Client: The target is a bacterial polymer-forming cytoskeletal protein: MKYGVDYIDGVEVPQLVITEDFVIKGEHRGTVHVESGTLTIQGELHGTLDIQKGAKVIISGEQHGTVSVASGAEVIVYGELHGTTIINCESVVIVEEGGKLAGTLKNEGQLIIRGVFGGAQSGNGKLVLEENGQIKQPIIKNGISYYKWD

The starting minibinder is: EEVIEIKASGTEDVEILYINILAKKNKYLLQLIVKKGKEFYVFIVNFEKPEGYEKLSKEEIEEALEAAKKILKEFFGIENVELVVEKR

Backbone model:
């Protein structure tokens, strides 16, 4: 087994490996490795998404967890990314109109926003606002900083 | 570089979408994402960490969990939430 296992409801489940075009239509829990091809998430993915060199991911539904985008990989977001997003050098994440990138971002590559980004960011990568792209500002209440989304 | 995932059950009206604690060399942070109705909220709380270590101590984890409980109580009225550290 090339990768580890996940423990889901007390049961060991092999981590999912994608090597060709694939569609997640419903709910998937666990770690997903995209080695090649295009993964389309139409439903909900709850877990770590490991996107490797040359692979592509299209998110029209929801991703909850950590997304790691390797060099030479690409992610297109029409729906929602919730959690931590890591954009490595020479990789690209595009948030299309209506798309949302929510949470912590470490950007060493390129992030193009035509939708909305809201959260903490770090790294030396590029962030490019296009068309009606927006960066959401935090709200401070009771000494706590947060981002509210409608 | 250490990431600790936290599991929690929400309430009928409030779904906890994502909780983690991320350790870096001199700091750590709590990220809490909560959905209430059609709205969702992203909380990011930063903490100072003693120099030299990237791993989270028990005390650091407990501090972050207490912050999560405080946020859930103050913003959503949720008390007695159980936050469970995942082993990974």

Consultant: All structures and outcomes here come from computational prediction, not measurement.

Client: Do L22F and F40M together cost us any binding?

Consultant: No, predicted binding improves, and this becomes the template. On binder strand 4, Met40 gives up the old ring's contacts with target Lys100 and Ala102 but keeps His82 and a backbone hydrogen bond to Trp149. Phe22, on strand 2, adds a faint touch on target Thr104. Either substitution could be responsible.

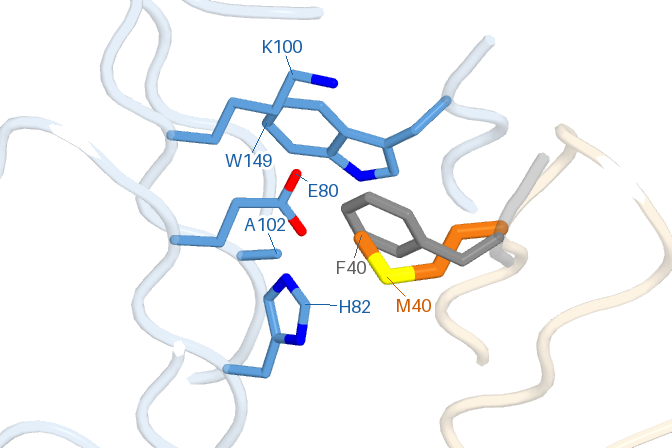
F40M near target His82, Lys100, Ala102 and Trp149, with the old side chain gray, the new one orange and target residues blue. The close-ups each come from a single predicted structure, whose polar contacts are dashed; only those that persist from model to model count as bonds in the text.

Client: How do E1M and M40Q alter the interaction?

Consultant: The predicted interaction is greatly diminished, and the binder docks differently. Its first residue loses a salt bridge to target Lys106. Polar Gln40 leaves target His82 and Trp149 to hydrogen-bond with Gln15 and Thr48. Both original attachments may help fix the pose.

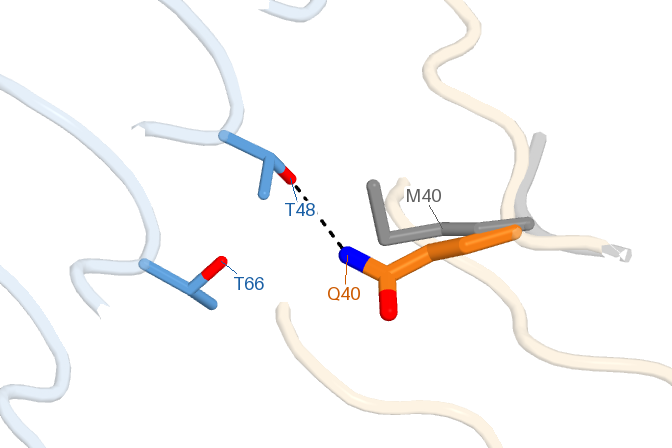
M40Q near target Thr48 and Thr66, with the old binder laid onto the new pose.

Client: Categorise Q31K with I44F: affinity-enhancing, reducing or neutral?

Consultant: Strongly affinity-reducing in the prediction, with no reliable docking. Gln31, on binder strand 3, hydrogen-bonds to target Gly83, Thr84 and Thr104; lysine cannot both donate and accept as that amide does. Binder Ile44 lies against target Gly119 and Ala120, where a ring may be too bulky.

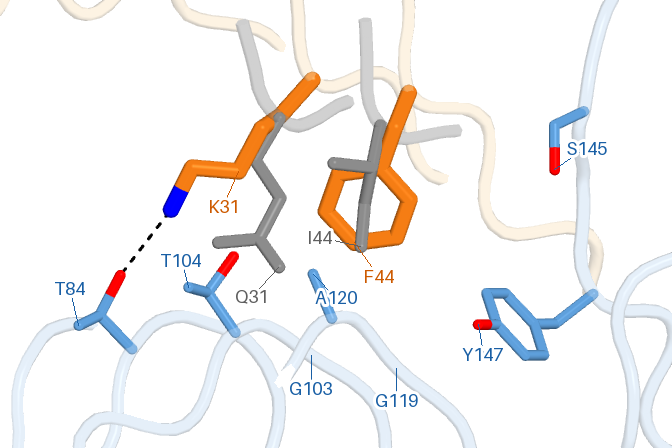
Q31K and I44F near target Thr84, Thr104, Gly119 and Ala120.

Client: I'm considering ordering E39V with R88Q. Does it bind better or worse than the template?

Consultant: Much worse, by prediction, and its placement is uncertain. Valine cannot keep binder Glu39's salt bridge to target Lys148. The binder's terminal Arg88 only grazes target Asp6, so the lost bridge seems the likelier cause.

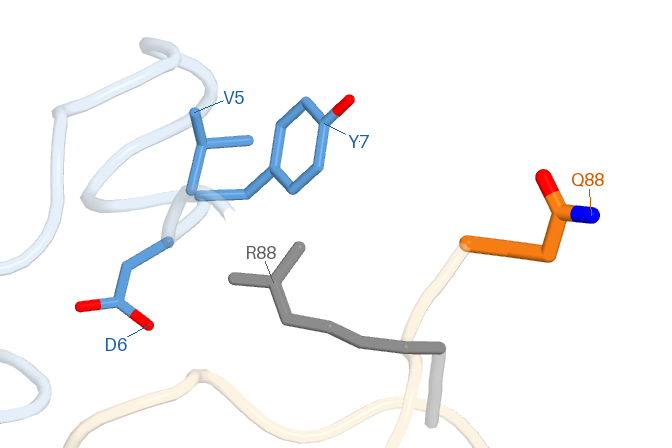
R88Q near target Asp6, with the variant laid onto the earlier pose.

Client: Do Y41M and F43D weaken the interaction?

Consultant: Yes, severely in the model, which finds no dependable arrangement. Both strand 4 rings rest against target Tyr146, with binder Tyr41 also reaching Lys148 and Phe43 reaching Ile144. Removing them and putting a charge on that hydrophobic surface is probably costly.

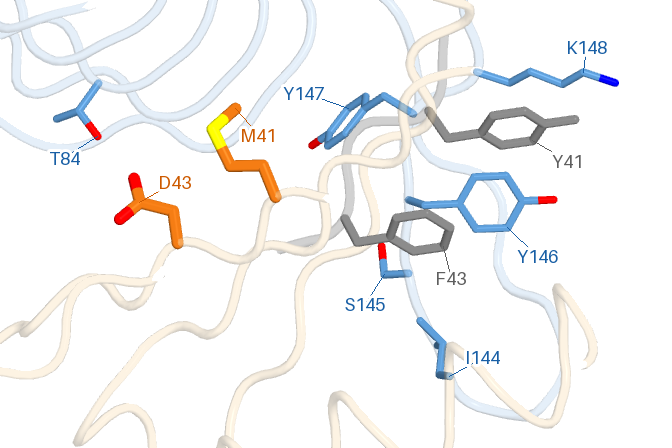
Y41M and F43D near target Ile144, Tyr146 and Lys148, with the variant laid onto the earlier pose.

Client: Is there a binding cost to M40I with R88Q?

Consultant: No, predicted binding holds, and the template stays. Binder Ile40 lets go of target His82 but retains its packing and backbone bond with Trp149. Gln88 has no lasting contact. Its tolerance here points further toward E39V as the earlier problem.

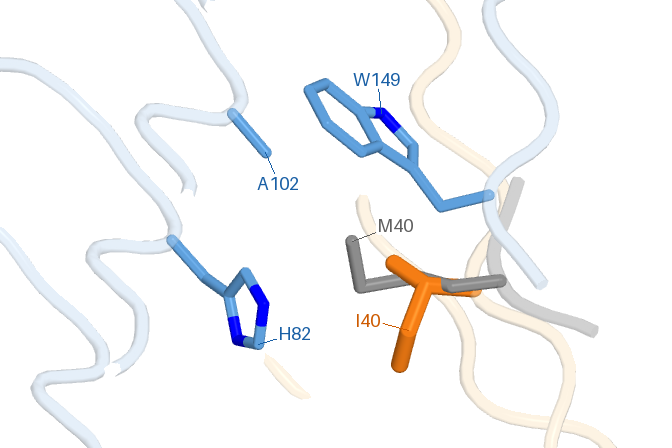
M40I near target His82, Ala102 and Trp149.

Client: What do N20I and F75M do to the interaction?

Consultant: They sharply diminish it in the prediction. Ile20, on binder strand 2, cannot make asparagine's hydrogen bond to target Thr84, and binder Gln31 loses its bond there too. On the binder's helix, Met75 keeps target Ile144 and Tyr146 but loses Lys141. Either loss could matter.

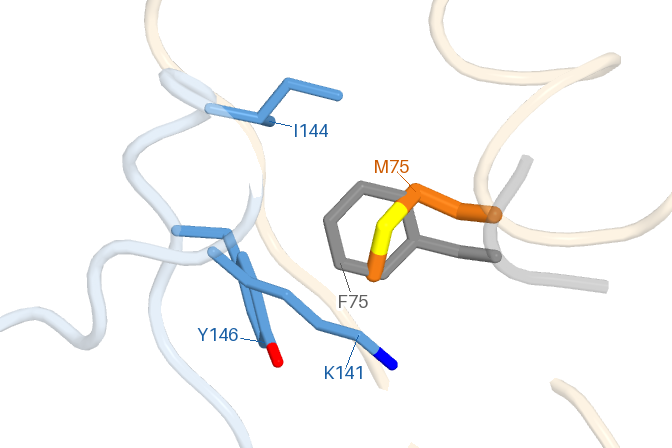
F75M near target Lys141, Ile144 and Tyr146.

Client: Which affinity category fits L17Y with Q31N?

Consultant: Affinity-reducing, as modelled. Binder Tyr17 meets target His64 just as leucine does. Asn31 keeps a hydrogen bond to target Thr104 but loses Gly83, Thr84 and Gly103, suggesting that an amide one carbon shorter cannot span the site.

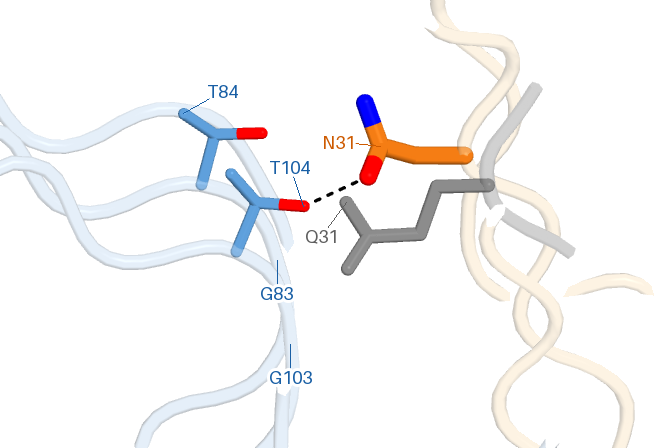
Q31N near target Gly83, Thr84, Gly103 and Thr104.

Client: Would N20Y with E39G bind better or worse?

Consultant: Predicted binding drops steeply. Binder Tyr20 trades target Thr84 for backbone bonds with His64 and Gly65, while neighbouring binder residues rearrange, Tyr18 losing its bond to target Thr66. Gly39 also forfeits the salt bridge to target Lys148. The new bonds apparently cannot compensate.

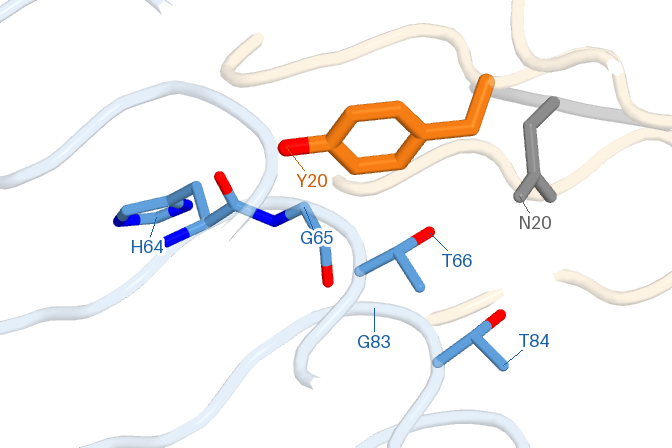
N20Y near target His64, Gly65, Thr66 and Thr84.

Client: Is the interaction weaker with I33V and E74Y?

Consultant: Yes, it is predicted to weaken. The smaller Val33, on binder strand 3, no longer reaches target His82. Helix residue Tyr74 gains contact with target Lys141 and a hydrogen bond to Asn142, but these may be worth less than the lost packing.

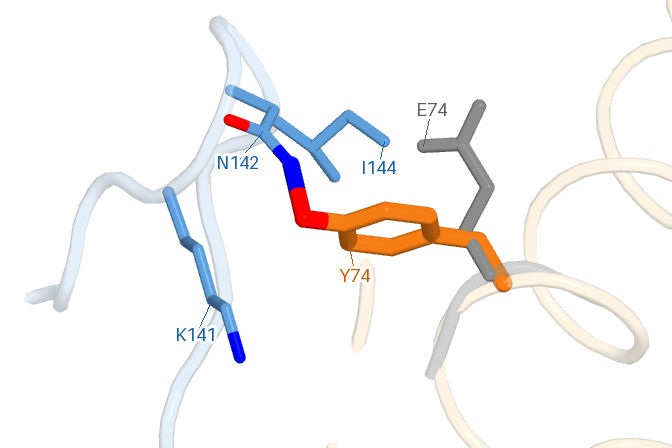
E74Y near target Lys141, Asn142 and Ile144.

Client: Do we sacrifice binding with Y18H and Y41F?

Consultant: No, computed binding rises, giving a new template. Binder His18 stays against target Gly65 but relinquishes Gly83 and Thr66. Phe41 retains target Tyr146 and Lys148, so the hydroxyl seems dispensable. Binder Leu29 gains target Thr104, while Leu17 leaves His64. These contacts do not clearly explain the gain.

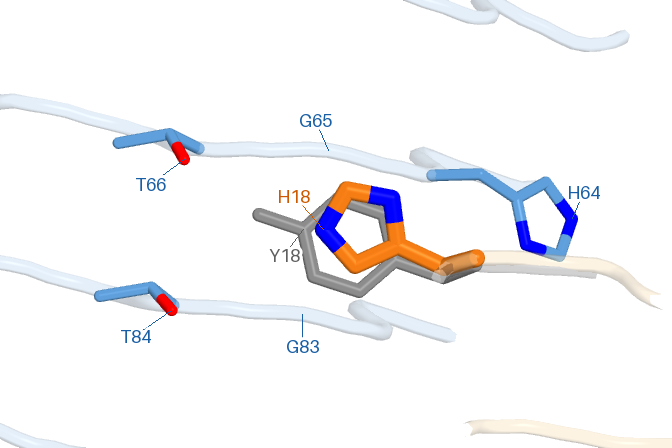
Y18H near target Gly65, Thr66 and Gly83.

Client: Describe how Q31S and F75L change the interaction.

Consultant: The modelled interaction is much diminished. Binder Ser31 merely brushes target Thr104, with glutamine's hydrogen bonds gone, and Leu75 loses target Lys141, Ile144 and Tyr146. Both replacements look too small for their sites, despite some new contacts elsewhere.

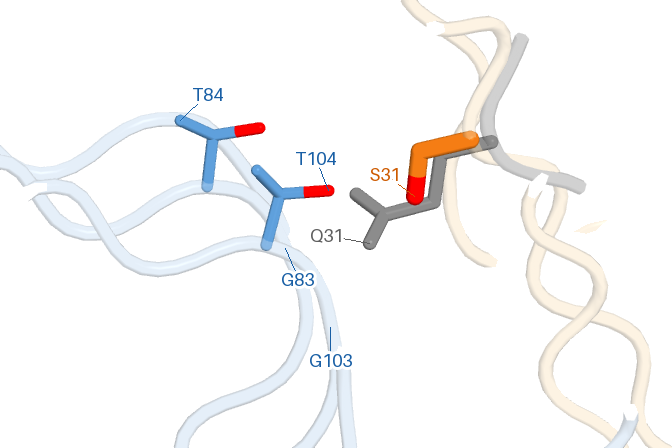
Q31S near target Gly83, Thr84, Gly103 and Thr104.

Client: How would you classify V14P with K27G?

Consultant: Predicted to be affinity-enhancing, so both enter the template. Neither binder position, 14 in a loop or 27 on strand 3, holds a contact before or after. Binder Phe22 and Lys24 actually lose target Thr104 and Ser122, respectively. Proline and glycine might suit the local backbone, but the contacts offer no explanation.

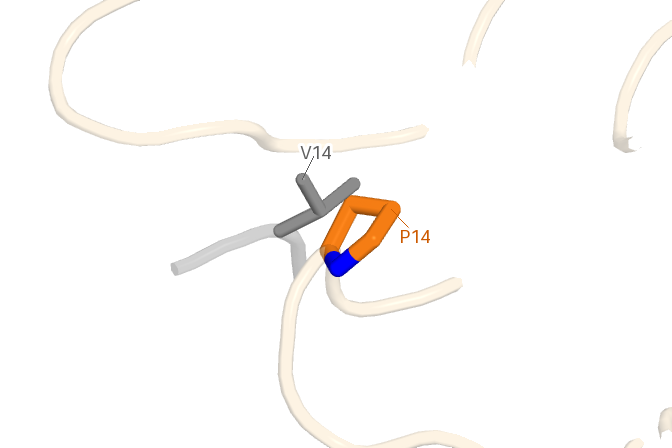
V14P, with no target residue close enough to be drawn.

Client: If I order F22K with F43K, should I expect better or worse binding?

Consultant: Expect far worse; no trustworthy complex emerges. Binder Phe22 now lies against target Lys106, which another lysine could repel. Lys43 puts a charge where phenylalanine covers target Ile144 and Tyr146, a likely mismatch, as with aspartate.

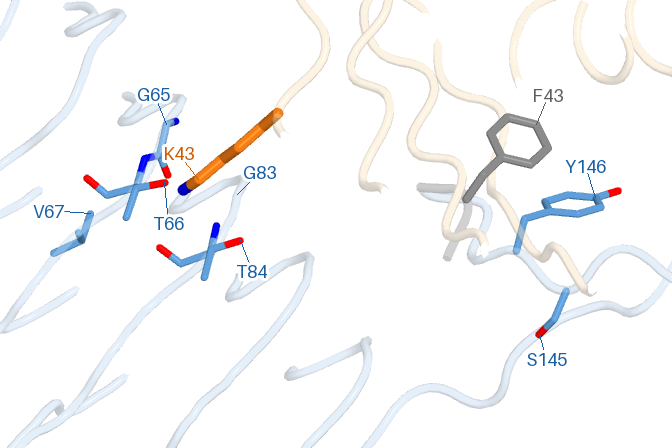
F43K near target Ser145 and Tyr146, with the variant laid onto the earlier pose.

Client: Do E5S and E74D loosen the interaction?

Consultant: Yes, greatly, according to the prediction. Ser5, on binder strand 1, loses glutamate's hydrogen bond to target Thr66. Binder Asn20 also loses target Thr66 and Thr84, and His18 leaves Gly65. Asp74 gives up only a glancing contact with target Ile144, so the disrupted polar network is the likelier cause.

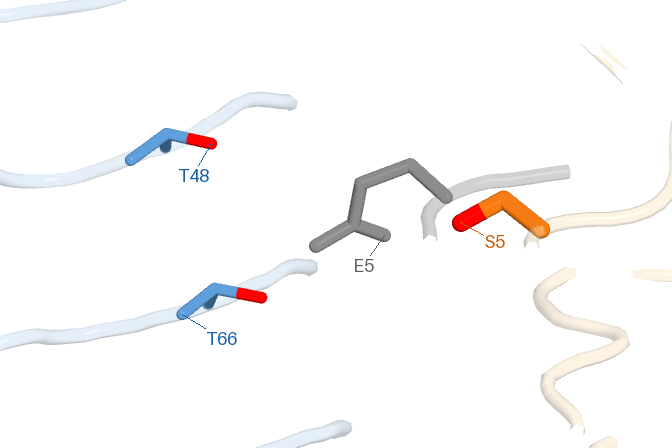
E5S near target Thr48 and Thr66.

Client: Do L29A and F75T cost us anything?

Consultant: Yes, much predicted binding is lost. Ala29, on binder strand 3, falls short of target Thr104, and Thr75 abandons target Lys141, Ile144 and Tyr146. Both remove hydrophobic bulk, which small gains elsewhere apparently cannot replace.

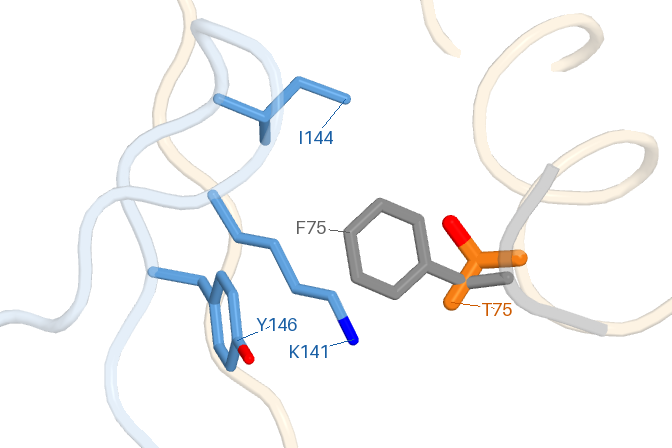
F75T near target Lys141, Ile144 and Tyr146.

Client: State the effect of F41G with V42F.

Consultant: The computed interaction is heavily diminished, with no settled binding mode. Gly41 removes the binder ring covering target Tyr146 and Lys148, and glycine tends to destabilise strands. Binder Val42 pairs backbones with target Tyr147, an arrangement that bulkier phenylalanine might disturb.

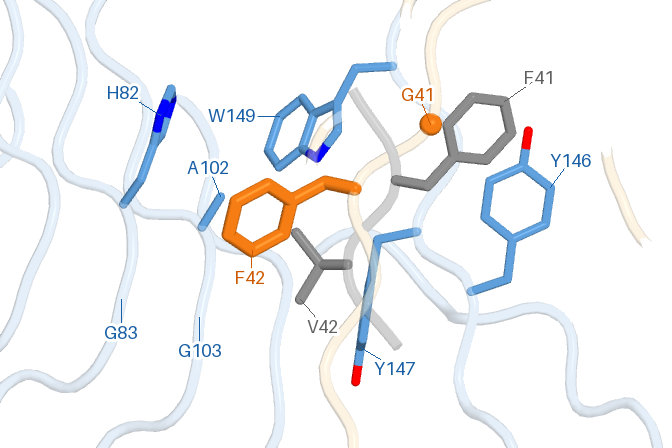
F41G and V42F near target Tyr146, Tyr147 and Trp149.

Client: Is I33E with R88V affinity-enhancing, reducing or neutral?

Consultant: Affinity-reducing, by prediction. Binder Glu33 keeps target His82 and hydrogen-bonds to it and His64, but binder Asn20 loses its bond to target Thr66, and Gln31 sits less snugly against Thr104. Position 88 is uninvolved either way. Partly burying a charge may cost more than the new bonds return.

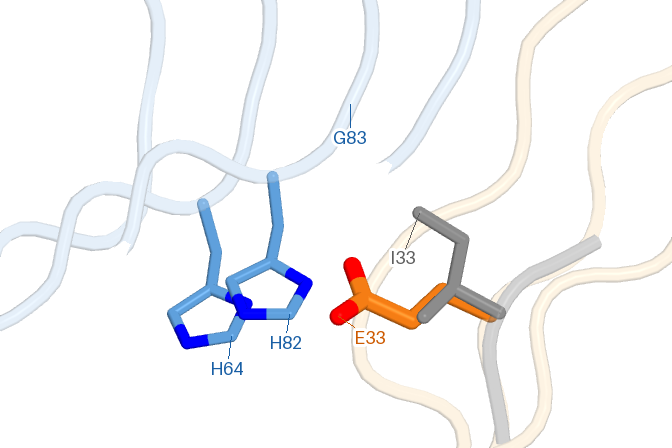
I33E near target His64, His82 and Gly83.

Client: Would E1Q with K38I be a better or worse binder to order?

Consultant: Far worse in the model, which cannot place it reliably. Neutral Gln1 removes the binder's salt bridge to target Lys106. Loop residue Lys38 only skims target Trp149 and Asp150, though its charge may complement that aspartate. Either substitution could contribute.

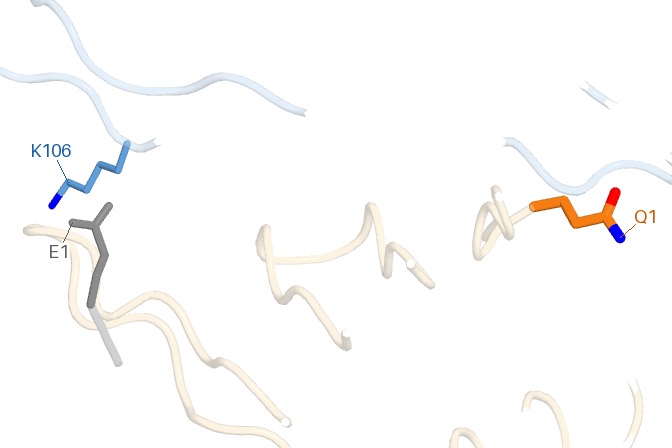
E1Q near target Lys106, with the variant laid onto the earlier pose.

Client: Which design is best overall?

Consultant: The template carrying V14P, Y18H, L22F, K27G, F40M and Y41F. It is predicted to bind far better than the start, with a confidently modelled interface: EEVIEIKASGTEDPEILHINIFAKKNGYLLQLIVKKGKEMFVFIVNFEKPEGYEKLSKEEIEEALEAAKKILKEFFGIENVELVVEKR

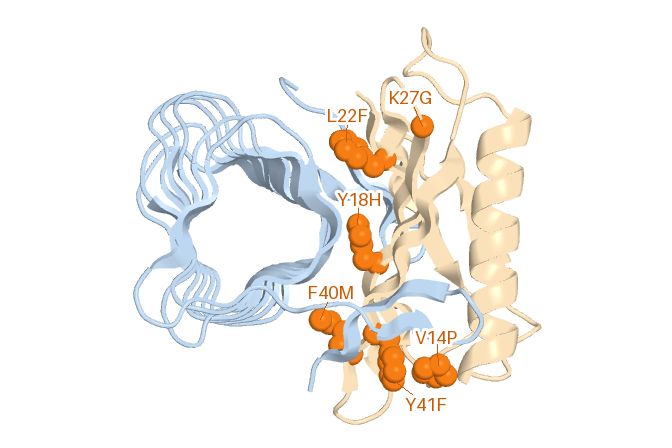
The whole final complex, target pale blue and binder pale orange, with side chains that differ from the start as orange spheres.

Client: What does this target want from a binder?

Consultant: The predictions favor a strand that pairs backbones with the target's edge, through binder Met40, Val42 and Ile44 opposite Trp149, Tyr147 and Ser145. They favor a hydrophobic residue at binder position 40 and aromatic rings at 41, 43 and 75, covering target Ile144, Tyr146 and Lys148. Binder Leu29 and Ile33 supply further packing against target Thr104 and His82.

On the polar side, they favor binder Gln31, long enough to link target Gly83, Thr84 and Thr104, with Glu5 and Asn20 bonding to target Thr66. Binder Glu1 and Glu39 complement target Lys106 and Lys148.

Substitutions came in pairs, so individual effects remain inferences. Still, the predictions argue against charges at binder positions 33 and 43, smaller side chains at 31 and 75, and removing either salt bridge, even when a variant offers new hydrogen bonds elsewhere.